The target is a bacterial acyl-CoA thioesterase, an enzyme that hydrolyzes acyl-CoA thioesters. The site is mostly helical, with an alanine-rich stretch near the C-terminus lying beside another helix and its adjoining loop.

Target sequence: MQMEPLRVRVRYAETDQMGVAHHAAYLVWFEAARTEYLRFLGFSYRHLEESGLFLPVVESLCRYRDPVTYDDVLKITARLQELRRVRITLAYRACKEDDSLSAEGYTVHALLNREGKPVSFPADLRAALAAALGSTK

The binder is a nanobody, numbered sequentially rather than by an antibody scheme, and it starts as: QVQLVESGGGLVQAGGSLRLSCAASGSVSSIKMLGWYRQAPGKERELVAAIFSISGLIYYADSVKGRFTISRDNAKNTVYLQMNSLKPEDTAVYYCAATLLGSFPEYWGQGTQVTVSS

Modelled complex:
Amino acid sequence: MQMEPLRVRVRYAETDQMGVAHHAAYLVWFEAARTEYLRFLGFSYRHLEESGLFLPVVESLCRYRDPVTYDDVLKITARLQELRRVRITLAYRACKEDDSLSAEGYTVHALLNREGKPVSFPADLRAALAAALGSTK
Amino acid sequence: QVQLVESGGGLVQAGGSLRLSCAASGSVSSIKMLGWYRQAPGKERELVAAIFSISGLIYYADSVKGRFTISRDNAKNTVYLQMNSLKPEDTAVYYCAATLLGSFPEYWGQGTQVTVSS
């Protein structure tokens, strides 16, 4: 039932001059986990977009708890936190291999059509999201 | 191509039970969602229950939670809807539906009538 965490090895290019992962790298890792989470629910950004539906980020937040450095491994999880008529909120955790928290955060997404107008989630997608929200209890 | 065949509908008294079956054939390994919709006279077709293949998650509409149970027999490529404590409001044509690529079902069964008398 639960999706396995996305495993990410911190690359040298993702670190800054202080030798720790750049703060923006976490947002890229969250996006990767989100993409795999949607695939786990049976949906992909590409297929949604081909059908004229777009799911852009309208808000993001990351709280940094403990830095990581080159060659560290992080376990990234995404889960649905909230489902509204035209919006969803996903929550993320980035944990080290010992399960200590490196960072956490969320993104809020709106479902838009090709004209950029908010639209309701299609029935199958909404059902998958509703089922996922119920199972996190 | 996927073909869906429903069975098990009929007339039942309020409080009774029915079990619907939907046998899937063809390209069944590609199915992302397999489930049941219903359409009452004068109403929009609504999703009642579904099984999502990759996650194993199960969805129920609020109106049927606790009364209906969806299950799947992978060996027979068959999904079942056990309907208990039936109410007159459950009267509808029930359709098996499958989604392969999109966010909407691409394949539908012919429908089976369920009538719940008071």
């Amino acid at each position: 039932m639960q999706m396995e965490p996305l495993r990410v090895r911190v690359r040298y290019a993702e670190t800054d001059q202080m030798g720790v992962a750049h703060h923006a790298a976490y947002l890229v890792w969250f996006e990767a986990a989100r993409t795999e989470y949607l695939r786990f629910l049976g949906f992909s950004y590409r297929h949604l977009e081909e059908s004229g539906l777009f799911l852009p980020v309208v808000e993001s937040l990351c709280r940094y708890r403990d830095p990581v450095t080159y060659d560290d491994v992080l376990k990234i999880t995404a889960r649905l936190q909230e489902l509204r008529r035209v919006r969803i909120t996903l929550a993320y955790r980035a944990c080290k291999e010992d399960d200590s928290l490196s960072a956490e955060g969320y993104t809020v997404h709106a479902l838009l059509n090709r004209e950029g107008k908010p639209v309701s989630f299609p029935a199958d997608l909404r059902a998958a999201l509703a089922a996922a929200l119920g199972s996190t209890k | 191509q996927v073909q869906l065949v429903e069975s098990g509908g009929g007339l039942v008294q309020a409080g009774g039970s029915l079990r619907l079956s939907c046998a899937a054939s063809g390209s069944v390994s590609s199915i992302k969602m397999l489930g049941w919709y219903r359409q009452a006279p004068g109403k929009e077709r609504e999703l009642v229950a579904a099984i999502f293949s990759i996650s194993g998650l199960i969805y129920y509409a609020d109106s049927v939670k606790g009364r209906f149970t969806i299950s799947r027999d992978n060996a027979k490529n068959t999904v079942y809807l056990q309907m208990n404590s039936l109410k007159p409001e459950d009267t509808a044509v029930y359709y098996c539906a499958a989604t392969l690529l999109g966010s909407f079902p691409e394949y539908w069964g012919q429908g089976t009538q369920v009538t719940v008398s008071s």

Every structure and effect described here is predicted, and none rests on a binding measurement.

At the start, the binder's CDR2 loop lies against target F40 and the alanines A127, A128 and A130 to A132. CDR1 reaches target G42, while CDR3 meets target P122 and D124. All mutations are in the binder.

What does G102->D do in CDR3? It is predicted to leave binding about the same. The glycine only grazes target F43, and the aspartate only grazes target D124. Binder F104 gains a backbone hydrogen bond to D124 while binder Y37 and P105 lose their contacts with it, so the changes may cancel. The starting design remains the running best.

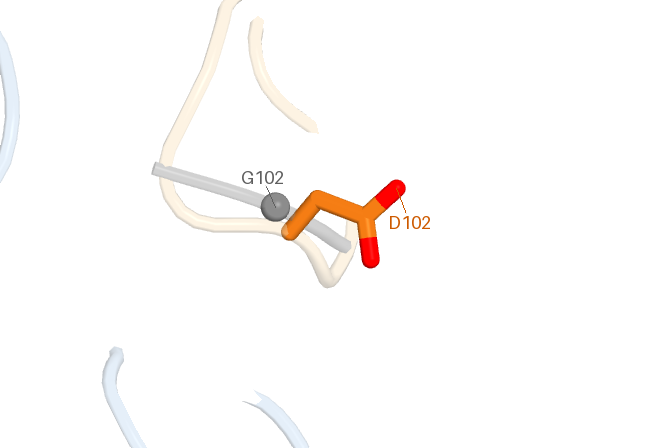
G102->D is shown with the old side chain gray and the new one orange; target residues, blue in close-ups, are too distant to appear here. Here and below, any dashes link polar atoms that lie close in one sampled model; some don't hold up in repeat predictions, and the text doesn't count them.

How does F52->W fare in CDR2? It is predicted to destabilize the complex severely. The phenylalanine rests on target A127 and A128, whose small side chains let a ring lie close to the helix. Tryptophan may be too large for that fit, though the mutant has no reliable pose to confirm it.

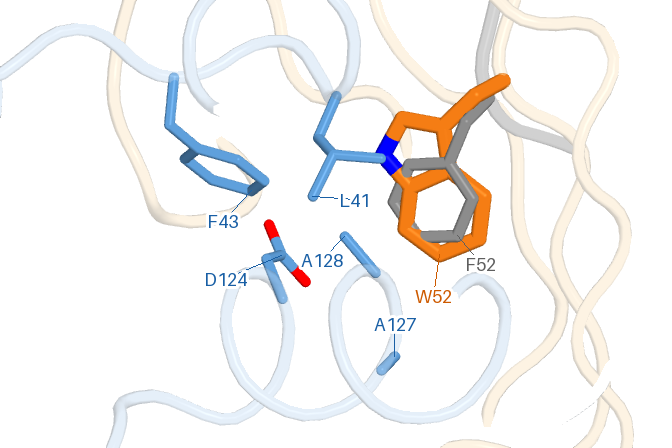
F52->W is shown with target L41, F43, D124, A127 and A128.

What happens with Y59->G? This mutation is predicted to diminish binding sharply. The tyrosine covers target A127 and A130, and with glycine the binder cannot be placed with confidence. Removing the ring probably leaves that nonpolar patch uncovered.

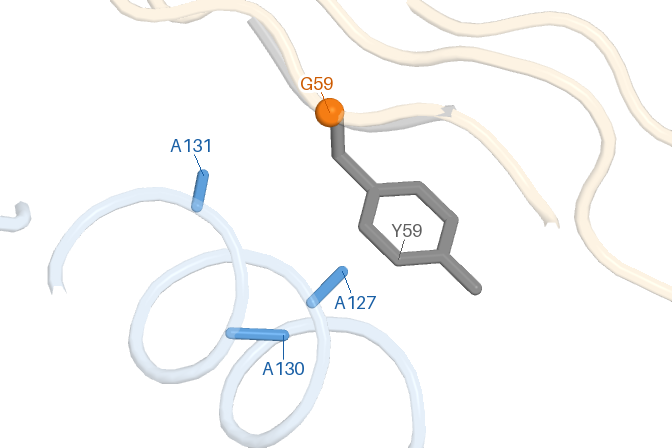
Y59->G is laid onto the earlier pose, beside target A127, A130 and A131.

And next door, I58->W? It is computed to be highly unfavorable. The isoleucine makes only glancing contact with target A131, and the mutant's placement is uncertain, so the contacts do not explain the loss. A bulky ring might disturb the shape of CDR2.

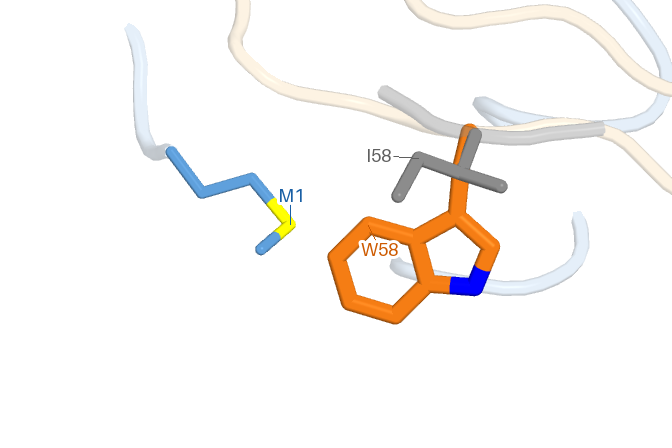
I58->W is shown with target M1.

What comes of G102->N? It is predicted to boost binding, and this mutant becomes the running best. Where glycine grazed target F43, asparagine lightly touches target S44 and H47. Binder K32, M33 and F104 gain packing against target F43, D124 and S51, respectively, while binder Y37 and T99 lose hydrogen bonds to D124 and P105 stops packing against it. The benefit may come from this rearrangement more than from the asparagine's own contacts.

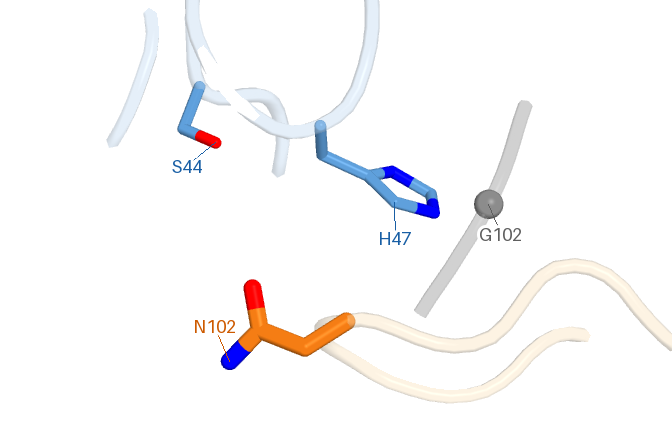
G102->N is shown near target S44 and H47, with the old binder laid onto the new pose.

How does the complex respond to F104->T? The mutation is predicted to stabilize it and is carried forward. The phenylalanine lies against target H47 and S51, whereas threonine merely brushes S51. Reduced contact does not explain a gain, but a smaller, more polar residue may let CDR3 settle more comfortably.

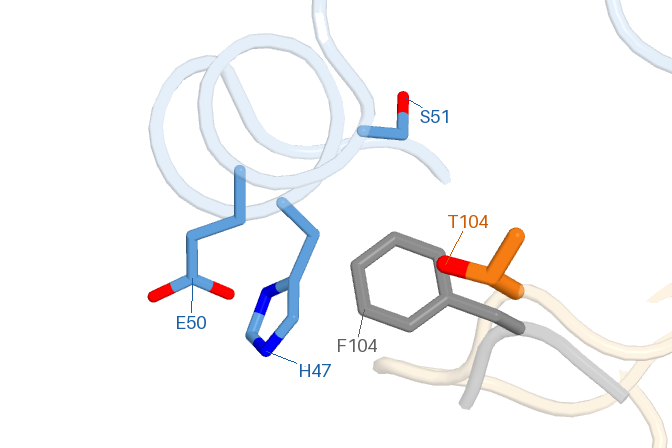
F104->T is shown with target H47, E50 and S51.

What about T99->H? It is computed to be favorable and joins the running best. By this stage the threonine scarcely reaches target D124, while histidine both hydrogen bonds to it and packs against it. A longer side chain with a hydrogen bond donor plausibly suits the carboxylate better.

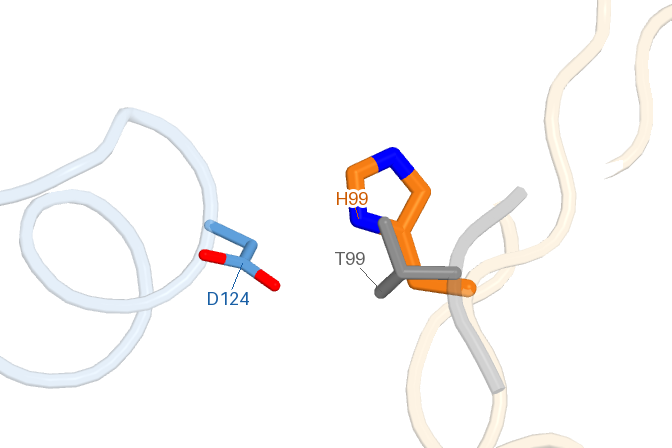
T99->H is shown with target D124.

Where does S103->A lead? It is computed to be roughly neutral, so serine stays. In the running best, the serine sits against target H47 and makes a backbone hydrogen bond to it. Alanine keeps no consistent target contact, which suggests that this position's hold on H47 is dispensable.

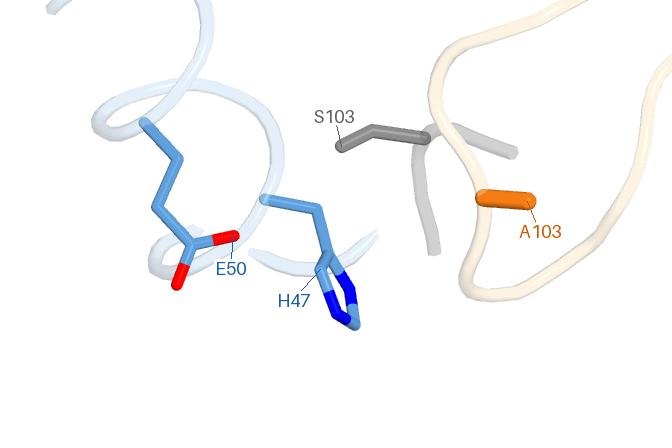
S103->A is shown with target H47 and E50.

Back in CDR2, what does S55->G do? It is predicted to destabilize the complex greatly. The serine nestles against target F40, and their backbones share a hydrogen bond. Glycine could in principle make the same bond, yet the mutant finds no dependable pose. Added flexibility or lost side-chain packing may be responsible.

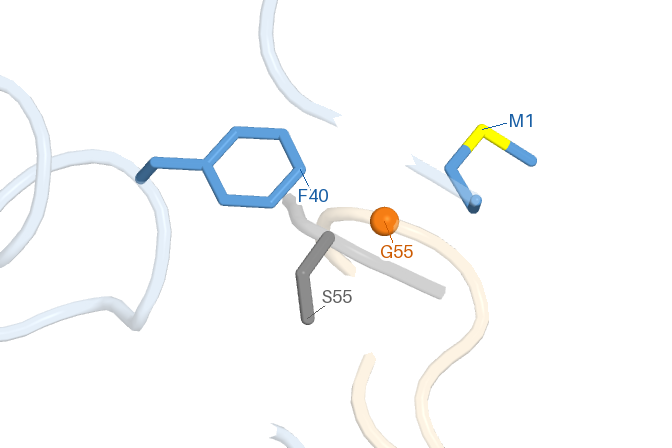
S55->G is shown with target M1 and F40.

What follows from N102->G, which restores the original residue? It is predicted to diminish binding steeply. In the running best, the asparagine has a backbone hydrogen bond to target H47, while glycine only skims target G42, F43, H47, L48 and D124. Binder L101 picks up contacts with H47, but binder S103 loses its bond there, and binder K32 loses both its packing against F43 and its salt bridge with D124. Position 102 seems to influence how the wider interface sits.

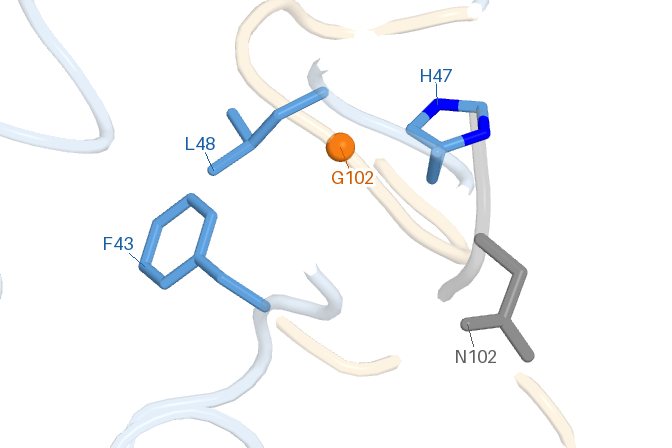
N102->G is shown near target F43, H47 and L48, with the old binder laid onto the new pose.

How does Y59->D turn out? It is computed to be strongly unfavorable, and no convincing pose emerges. A short, charged side chain is probably a poor substitute for a ring over target A127 and A130. Together with the glycine mutant, this points to a need for broad packing surface here.

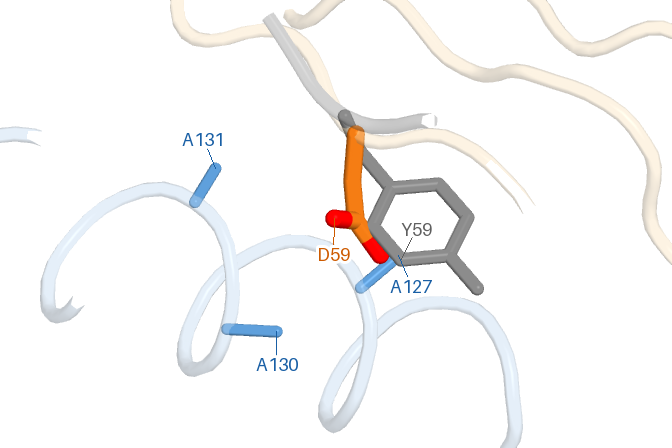
Y59->D is shown with target A127, A130 and A131.

What is the effect of N102->R? Predicted binding is essentially unchanged, and the running best keeps asparagine. Arginine packs against target H47 in place of the backbone hydrogen bond, and binder L101 gains a backbone bond to H47 as binder S103 loses one. The loop appears to have more than one way of holding this histidine.

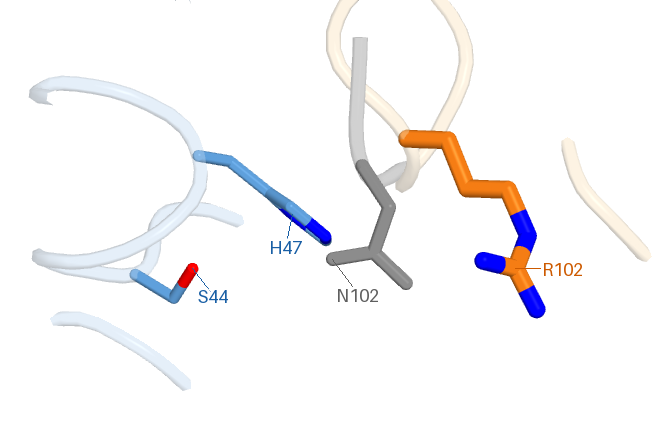
N102->R is shown with target S44 and H47.

How does S55->Y compare with the running best? It is predicted to diminish binding drastically. The serine's close fit against target F40 gives way to a complex that cannot be modelled with confidence. Tyrosine may crowd the backbone pairing, and since glycine also fares badly, the position seems to need a small side chain without glycine's flexibility.

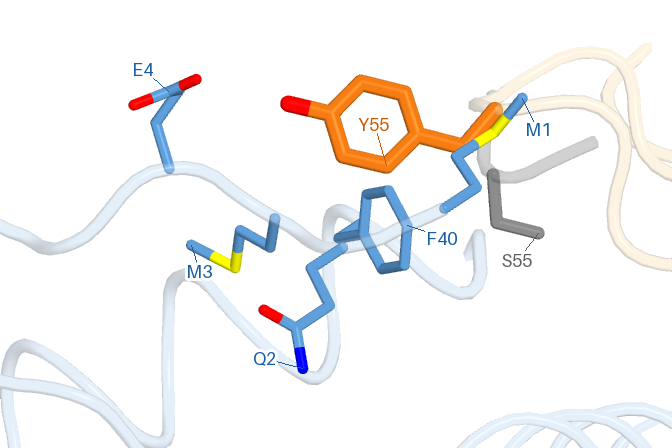
S55->Y is shown with target M1, Q2, M3, E4 and F40.

What does N102->L bring? It is predicted to destabilize the complex substantially. Leucine trades the backbone bond to target H47 for packing against target G42, F43 and D124. Binder L101 gains packing against H47 and binder S103 a backbone bond to D124, but binder K32 loses its packing against G42 and F43 along with its salt bridge to D124. The nonpolar leucine may displace the lysine without replacing its charge.

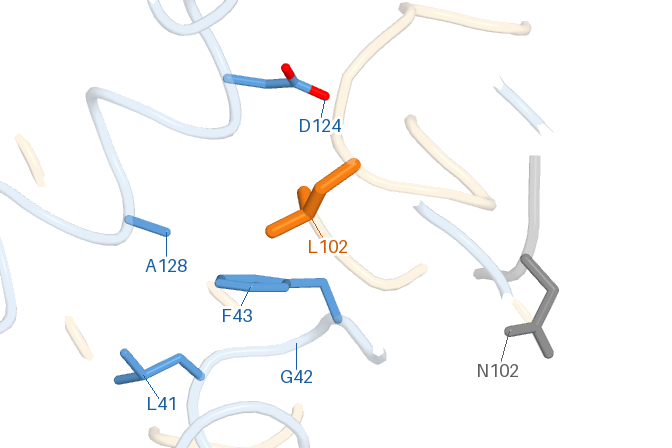
N102->L is shown near target L41, G42, F43, D124 and A128, with the old binder laid onto the new pose.

And what of F52->S? It is computed to be very unfavorable, leaving no trustworthy pose. Serine is presumably too small and polar to cover target A127 and A128 as the ring does. With tryptophan also disfavored, both size and nonpolar character appear to matter.

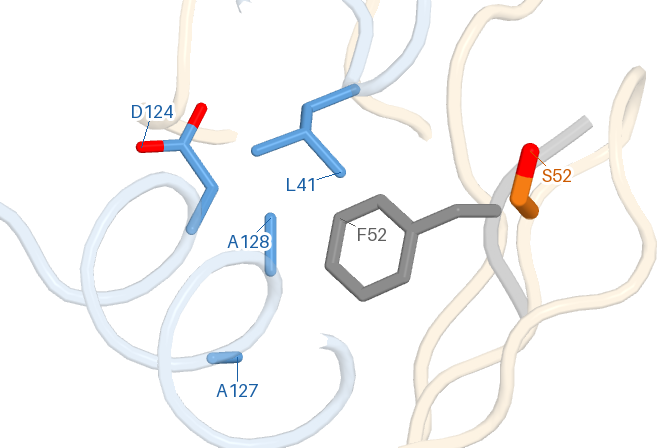
F52->S is laid onto the earlier pose, beside target L41, D124, A127 and A128.

The best design overall carries G102->N + F104->T + T99->H. Together these mutations are predicted to boost binding greatly over the start, and the interface is modelled with confidence.

Final sequence: QVQLVESGGGLVQAGGSLRLSCAASGSVSSIKMLGWYRQAPGKERELVAAIFSISGLIYYADSVKGRFTISRDNAKNTVYLQMNSLKPEDTAVYYCAAHLLNSTPEYWGQGTQVTVSS

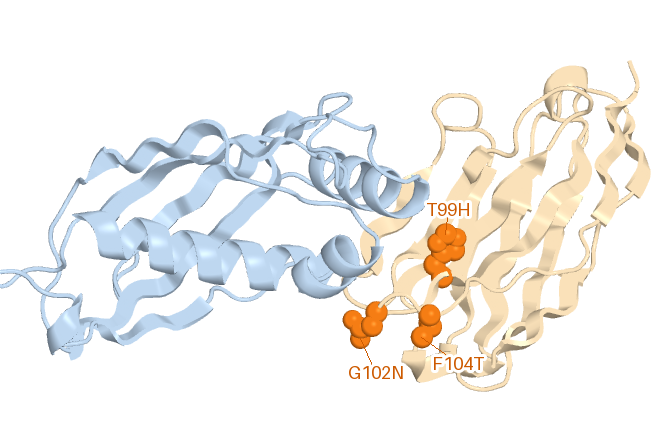
The whole final complex is shown with the target pale blue, the binder pale orange and the side chains that differ from the start as orange spheres.

Against this target, the predictions favor a nonpolar CDR2 surface over the alanine-rich helix. Binder F52 covers target A127 and A128, and binder Y59 covers A127 and A130, while a small serine at binder position 55 pairs backbones with target F40. Binder I54 and L57 add packing, though neither is tested by mutation.

Around target D124, they favor hydrogen bonding and complementary charge, supplied by binder H99 and K32. Binder position 102 does best with asparagine or arginine, polar residues that engage target H47 and leave K32's contacts intact. Threonine is preferred to phenylalanine at binder position 104, and either serine or alanine serves at 103.

The binder changes they disfavor are tryptophan or serine at 52, glycine or tyrosine at 55, tryptophan at 58, and glycine or aspartate at 59. They also weigh against glycine or leucine at 102, both of which cost K32 its modelled salt bridge with target D124.